The target is a Rap1a immunity protein domain-containing protein from Azonexaceae. Its binding site combines a helical surface, carrying both acidic and hydrophobic side chains, with neighbouring loops. The binder is a nanobody of 122 residues.

Target sequence: MKHLACLIALLLASSAHAYSGKELREDCQAAEAFFAQKKHTDPYDSVKSARCISYIAGFADGYAVGDYLSDKVGVKLNAFCLPAEGDMSFRLVRAVQAQLDRQPPNSSANTAATVAAALSNAFPCTETLERKK

Starting nanobody: QVQLVETGGGLVQAGGSLRLSCAASGNVVSGYVMGWYRQAPGKQRELVAAIFRFGAILYADSVQGRFTISRDNAKNAVYLQMNSLTPEDTAVYFCNAGRPGAPSDDEEGNYWGQGTQVTVSS

All structures and binding effects here are predictions from computer-modelled interfaces, not measurements. Residues are numbered sequentially along each chain, without an antibody numbering scheme.

At the start, the binder's CDR2 loop hydrogen-bonds to target Asp61 through the backbone of residues 53 to 56, while its Phe52 and Phe54 pack nearby. CDR3 reaches target Ala64, Asp67 and Lys76. Each variant is built from and compared with the reference, the best design so far.

## Variant 1: G31S and S104G

Is the G31S and S104G variant predicted to be better, worse or tied? Tied. In CDR1, Ser31 packs against target Ala84, which glycine only grazed. In CDR3, Gly104 gives up serine's contact with target Lys76, and binder Ala102 loses its backbone hydrogen bond to that lysine. The gain and losses may cancel. The starting design remains the reference.

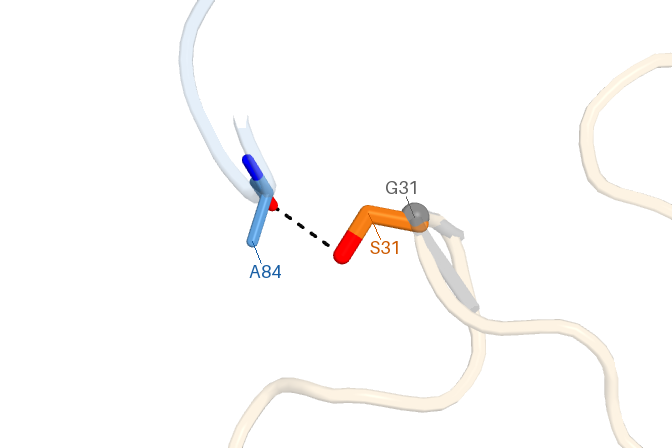
G31S beside target Ala84, with the old side chain gray, the new one orange and target residues blue. Each close-up shows one of several predicted models, with close polar atoms joined by dashes; only those that persist from model to model count as bonds in the text.

## Variant 2: F52L and L58W

Is it true that F52L with L58W would impair recognition of the target? True, predicted recognition is severely impaired. In the reference, binder Phe52 rests on target Ala64, Val65 and Tyr68, and binder Leu58 shares the latter two. The variant cannot be placed reliably on the target, so its contacts offer no explanation. Neither mutation is kept.

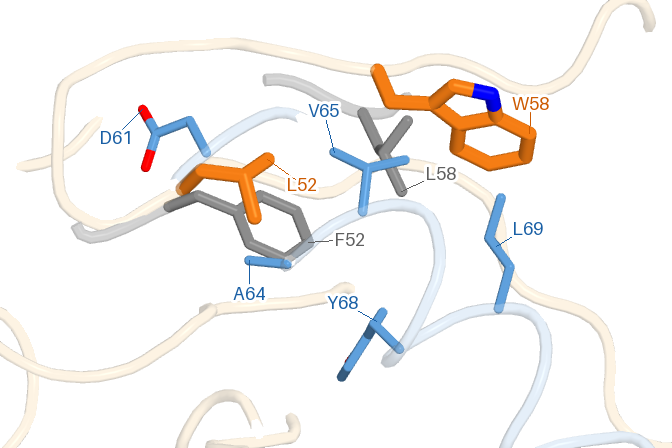
F52L and L58W with target Asp61, Ala64, Val65, Tyr68 and Leu69.

## Variant 3: A56T

How does A56T compare with the reference? It probably matches it. Thr56 in CDR2 keeps alanine's packing and backbone hydrogen bond to target Asp61, and its hydroxyl adds another bond. That carboxylate already has backbone partners, which may leave little to gain. The reference is unchanged.

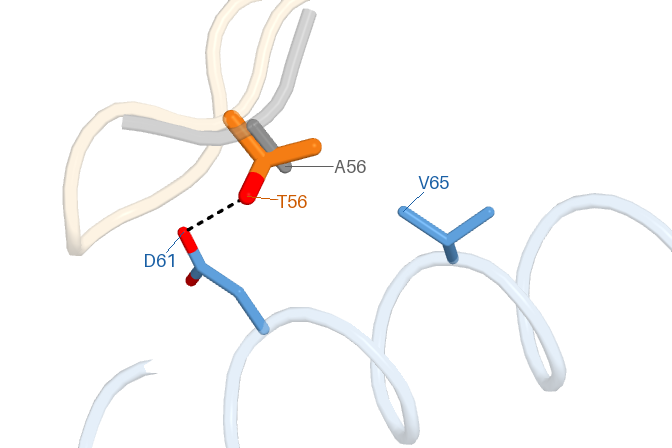
A56T beside target Asp61 and Val65.

## Variant 4: R53F

Does R53F impair binding? Yes, predicted binding is impaired. Binder Arg53 hydrogen-bonds to the backbone of target Pro83 and Glu85. Phenylalanine cannot, and instead adds packing on target Ala64 and Leu82 while staying against Met88. Binder Tyr32 also loses target Ala84, and binder Phe54 loses target Leu82. In this setting, the new packing apparently fails to repay the losses, and the mutation is set aside.

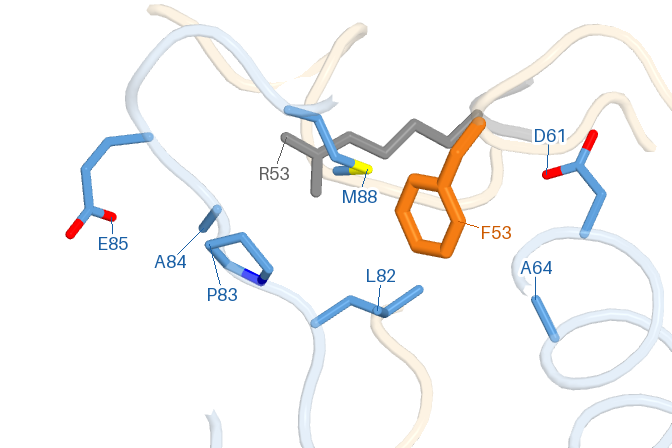
R53F among target Asp61, Ala64, Leu82, Pro83, Glu85 and Met88.

## Variant 5: A56T and E107Y

Do A56T and E107Y strengthen binding? Yes, predicted binding is stronger. Thr56 again bonds to target Asp61. In CDR3, Glu107 has no stable partner, whereas Tyr107 lies against target Leu129, Glu130 and Arg131. Its neighbours Asp106 and Glu108 now pair backbone to backbone with target Lys132 and Glu130, and binder Arg99 bonds to the backbone of target Leu82. Some contacts go, including the bond from binder Tyr37 to target Tyr68.

Since A56T alone ties, the tyrosine probably drives the gain, perhaps by holding the target's C-terminal stretch alongside CDR3. Both mutations enter the reference.

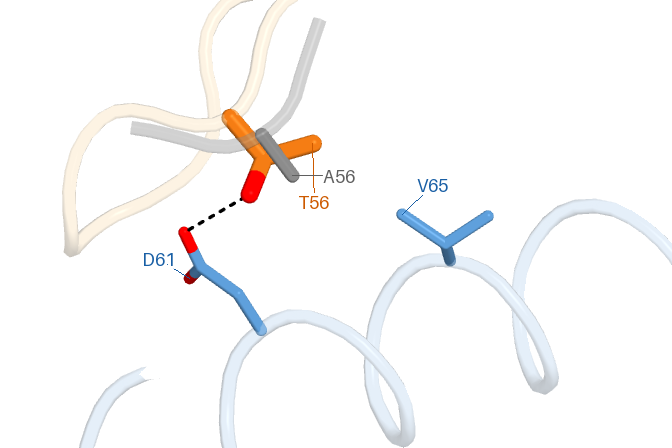
A56T with target Asp61 and Val65.

## Variant 6: P100R

Does P100R rate as better, worse or a tie? Better, by prediction. Pro100 in CDR3 simply rests on target Ala64. Arg100 forms a salt bridge with target Asp67, packs against Lys76, and hydrogen-bonds to Asn78 and the backbone of Leu77. A long, positive hydrogen-bond donor seems well suited to this polar patch. Binder Ala102 also gains contact with target Tyr68. P100R is carried forward.

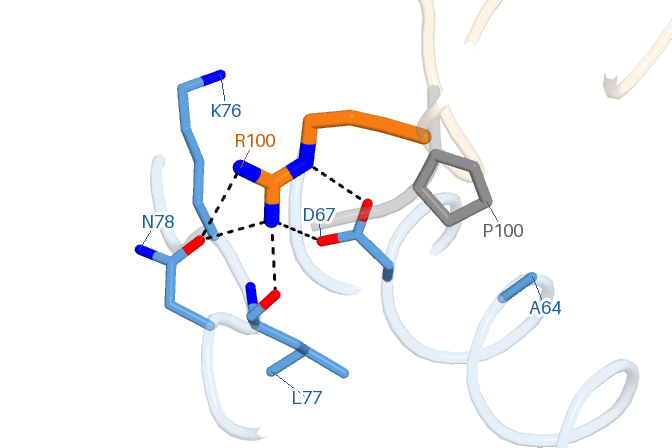
P100R with target Ala64, Asp67, Lys76, Leu77 and Asn78.

## Variant 7: L58V and S104R

Would L58V with S104R impair recognition? No, predicted recognition stays steady. Binder position 58 trades target Tyr68 for Val65. Where Ser104 only brushes target Lys76, Arg104 forms salt bridges with target Asp67 and Asp71. However, it sits near the positive charge of Lys76, and binder Arg100 loses its own bridge to Asp67, so the arginines may be competing. Neither mutation is kept.

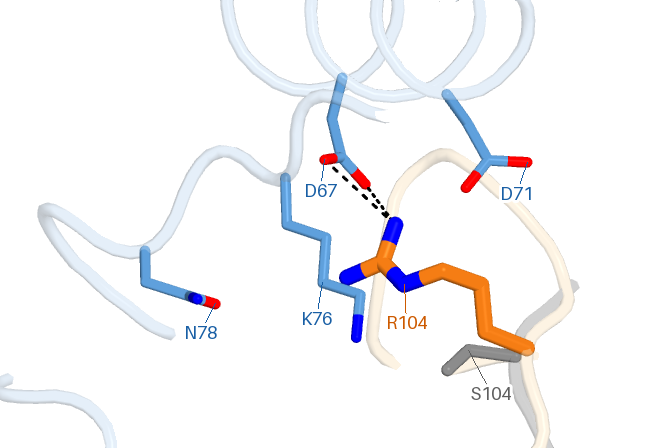
S104R with target Asp67, Asp71, Lys76 and Asn78.

## Variant 8: S30T and R53F

How does S30T with R53F fare against the reference? It probably outperforms it. Ser30 in CDR1 grazes target Gly86, and Thr30 makes no lasting contact. Phe53 again exchanges arginine's bonds to the target backbone for a hydrophobic seat on target Ala64, Leu82 and Met88. Binder Phe52 gains target Tyr68, while binder Phe54 loses target Leu82.

R53F alone is unfavourable in the starting design, so context appears to matter. The remodelled CDR3, Thr30 or both could make the difference. Both mutations join the reference.

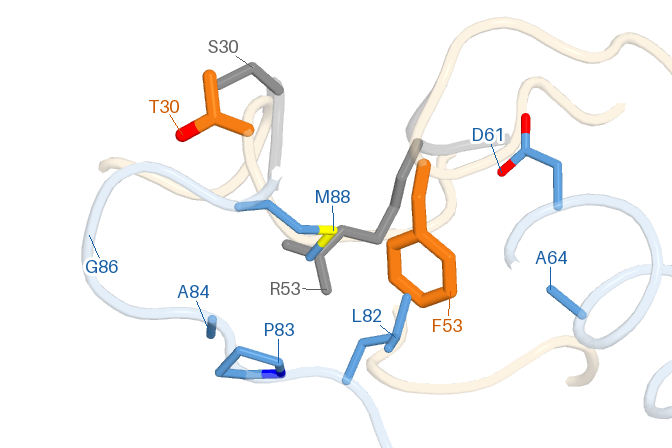
R53F and S30T with target Asp61, Ala64, Leu82, Gly86 and Met88.

## Variant 9: F54S

Does F54S impair binding? Yes, predicted binding falls sharply. Binder Phe54 fills a pocket lined by target Ala57, Ala60, Asp61, Met88, Ser89 and Leu92. Serine packs only against Ala57, and its added hydrogen bond to Asp61 seems a poor substitute for a buried ring. The reference keeps Phe54.

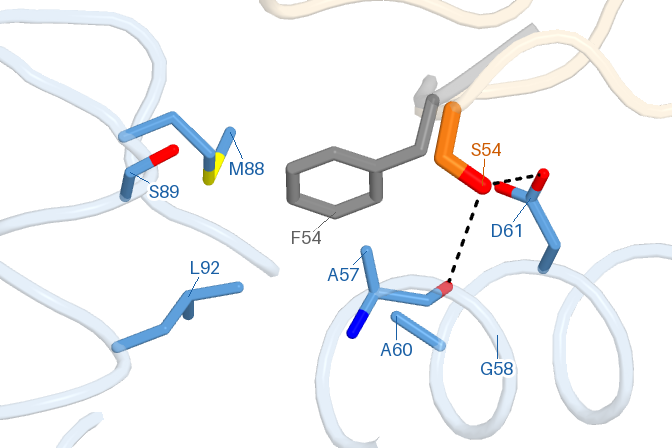
F54S among target Ala57, Ala60, Asp61, Met88, Ser89 and Leu92.

## Variant 10: F54I and R100H

Do F54I and R100H strengthen binding? No, modelled binding gets much weaker. Ile54 touches target Ala57, Gly58 and Asp61 but misses Ala60, Met88, Ser89 and Leu92. His100, shorter than arginine and mostly uncharged, leaves the polar network around target Asp67 and rests on Cys81. The binder shifts position, and either mutation could be responsible. Both are dropped.

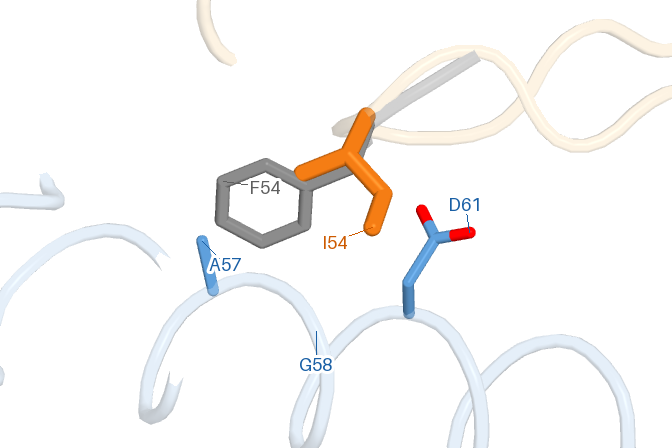
F54I with target Ala57, Gly58 and Asp61, the old binder overlaid on the new pose.

## Variant 11: F52G and D106E

Is F52G with D106E better, worse or level? It is predicted to be far worse. Gly52 has no side chain to replace the ring lying on target Ala64, Val65 and Tyr68. Glu106 loses the backbone pairing that aspartate makes with target Lys132, and the binder settles differently. Removing the ring is the more drastic chemical change, but its effect is not isolated. The reference stands.

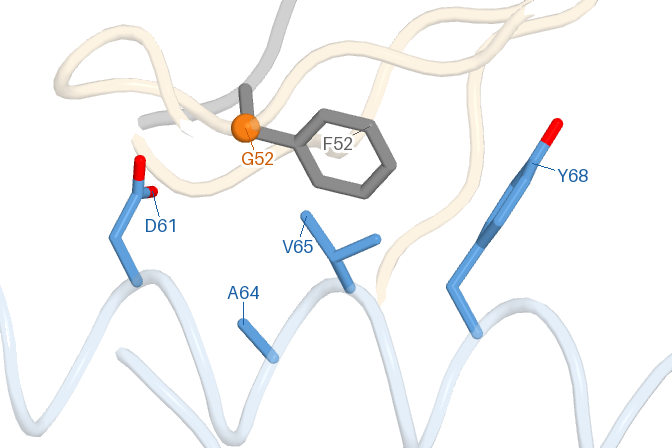
F52G with target Asp61, Ala64, Val65 and Tyr68.

## Variant 12: T30Q and F54M

Is it true that T30Q with F54M would impair recognition? True, recognition is expected to suffer. Gln30 makes only glancing contact with target Ala84, Gly86 and Asp87, where threonine has no steady partner. Met54 retains most of the pocket but loses target Ala60, and a flexible chain may fill that space less snugly than a ring. Binder Arg99 also lets go of target Thr128 and Leu129. Neither mutation is kept.

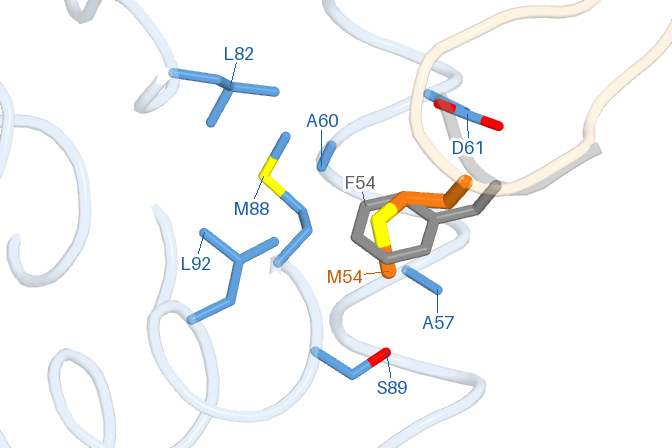
F54M among target Ala57, Ala60, Asp61, Met88, Ser89 and Leu92.

## Variant 13: F54V and L58M

How does F54V with L58M measure up? It probably underperforms the reference. Met58 rests on target Tyr68 just as leucine does. Val54 keeps target Ala57, Asp61 and Met88 but no longer reaches Ala60, Ser89 or Leu92. An underfilled pocket is the likelier cause, although the mutations are not separated. Both are discarded.

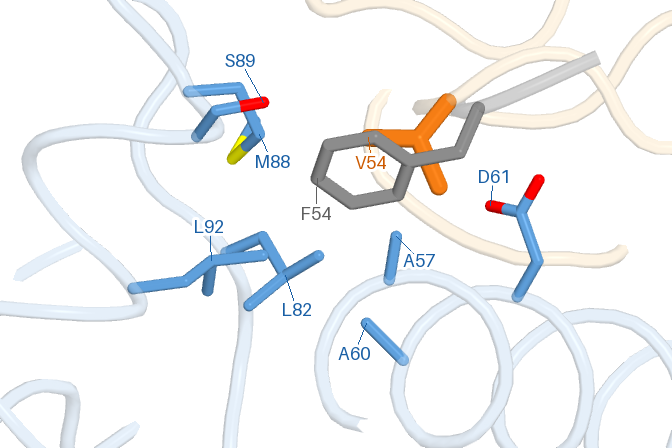
F54V among target Ala57, Ala60, Asp61, Met88, Ser89 and Leu92.

## Variant 14: G101N

Does G101N impair binding? Yes, computed binding is weaker. Gly101 in CDR3 bonds through its backbone to target Asp67. Asn101 loses that bond and only skims target Cys81, Ala84, Cys125 and Thr126. The binder shifts, and its Arg99 loses target Thr128 and Leu129. The loop may need glycine's small size or backbone freedom here, and Gly101 stays.

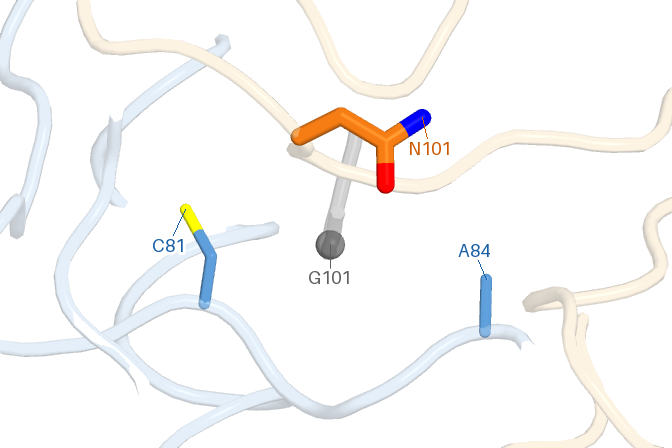
G101N with target Cys81 and Ala84, the old binder overlaid on the new pose.

## Variant 15: F54M and R99K

Do F54M and R99K strengthen binding? No, predicted binding gets weaker. Met54 again misses target Ala60. Lys99 preserves the packing on target Ala84 and Leu129 but lacks arginine's hydrogen bonds to the backbone of Leu82 and Thr128, perhaps because an amine cannot span them as a guanidinium group can. Either loss could matter, and the reference is unchanged.

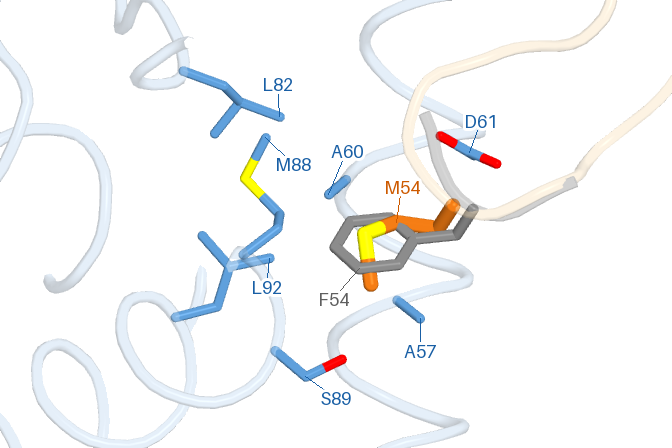
F54M with target Ala57, Ala60, Asp61, Leu82, Met88 and Leu92.

## Variant 16: F53R and R100Q

Does F53R with R100Q come out better, worse or tied? Far worse, by prediction. Arg53 recovers its bonds to the backbone of target Pro83 and Glu85 but gives up Ala64 and Met88. Neutral Gln100 keeps only the bond to the backbone of target Leu77, with no salt bridge to Asp67. Earlier references accommodate Arg53, which hints that R100Q contributes to the drop. Neither mutation is kept.

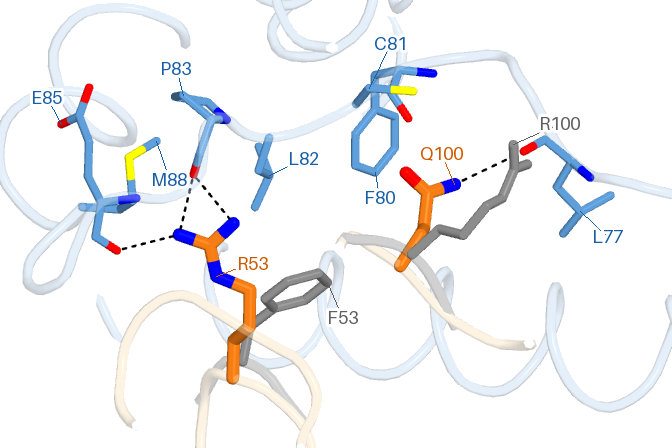
F53R and R100Q with target Leu77, Leu82, Pro83, Glu85 and Met88.

## Variant 17: F54M and A102I

Would F54M with A102I impair recognition? Yes, modelled recognition is greatly impaired. Met54 now misses target Ser89 and Leu92 as well as Ala60. Ile102 keeps alanine's contact with target Asp71 but loses Tyr68, and binder Arg99 and Arg100 shed contacts too. The drop exceeds those of the other F54M variants, suggesting that a bulky, branched residue fits poorly at position 102. The reference stands.

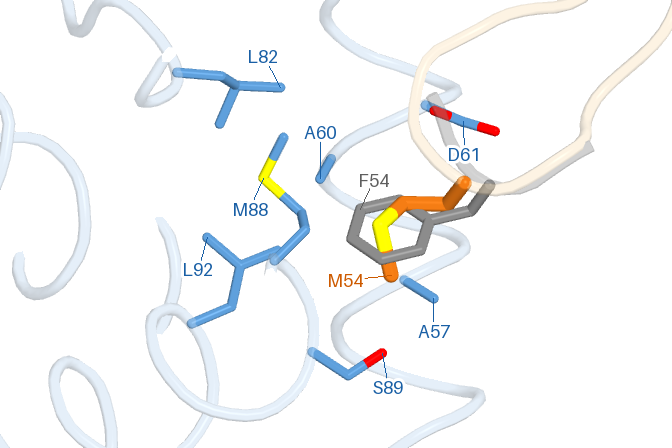
F54M beside target Ala57, Ala60, Asp61, Met88, Ser89 and Leu92.

## Variant 18: F52H and F54N

How does F52H with F54N compare with the reference? It probably underperforms by a wide margin. Both mutations put polar side chains where the binder's phenylalanines cover largely hydrophobic target surface. That plausibly undermines the grip of CDR2, but no dependable pose emerges to show new contacts. Neither is adopted.

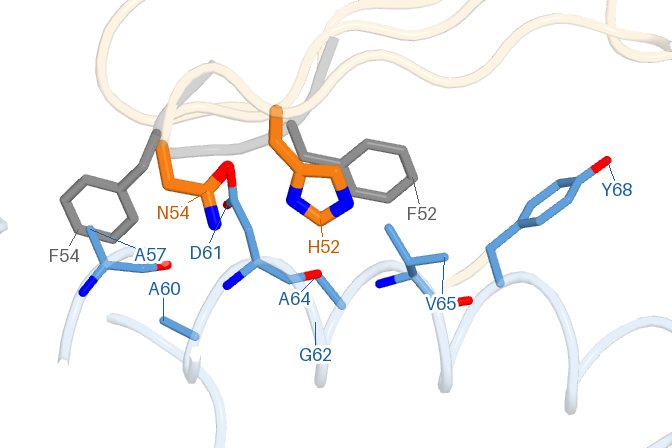
F54N and F52H with target Ala57, Ala60, Asp61, Ala64, Val65 and Tyr68, the variant overlaid on the earlier design's pose.

## The resulting design

The best design overall is variant 8, carrying S30T, R53F, A56T, P100R and E107Y. It is predicted to bind far better than the starting nanobody, and its interface is modelled with confidence.

Final sequence: QVQLVETGGGLVQAGGSLRLSCAASGNVVTGYVMGWYRQAPGKQRELVAAIFFFGTILYADSVQGRFTISRDNAKNAVYLQMNSLTPEDTAVYFCNAGRRGAPSDDYEGNYWGQGTQVTVSS

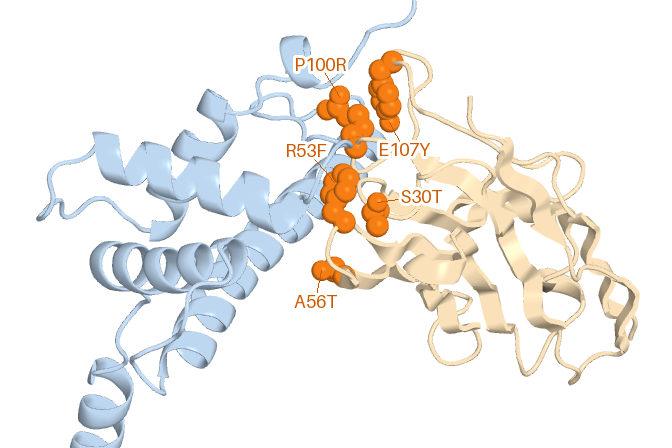
The whole final complex, with the target pale blue, the binder pale orange and side chains that differ from the start as orange spheres.

## What this target wants

The predictions favour an aromatic CDR2 whose backbone bonds to target Asp61. Binder Phe52 covers target Ala64, Val65 and Tyr68, while binder Phe54 fills the pocket running from target Ala57 to Leu92. Every variant replacing either ring fares worse, although only F54S is tested alone. Phe53 is favoured only in the later design, alongside Thr30.

In CDR3, the predictions favour Arg100 for the polar patch at target Asp67, glycine at 101, and Tyr107 against the target's C-terminal stretch, flanked by backbone pairing. Paired mutations also suggest keeping Arg99 and a small residue at 102.

They argue against smaller, polar or flexible substitutes for the rings at binder positions 52 and 54, against losing the charge at 100, and against added bulk at 101 or 102. An extra hydrogen bond or salt bridge to an already engaged target carboxylate brings no clear predicted gain.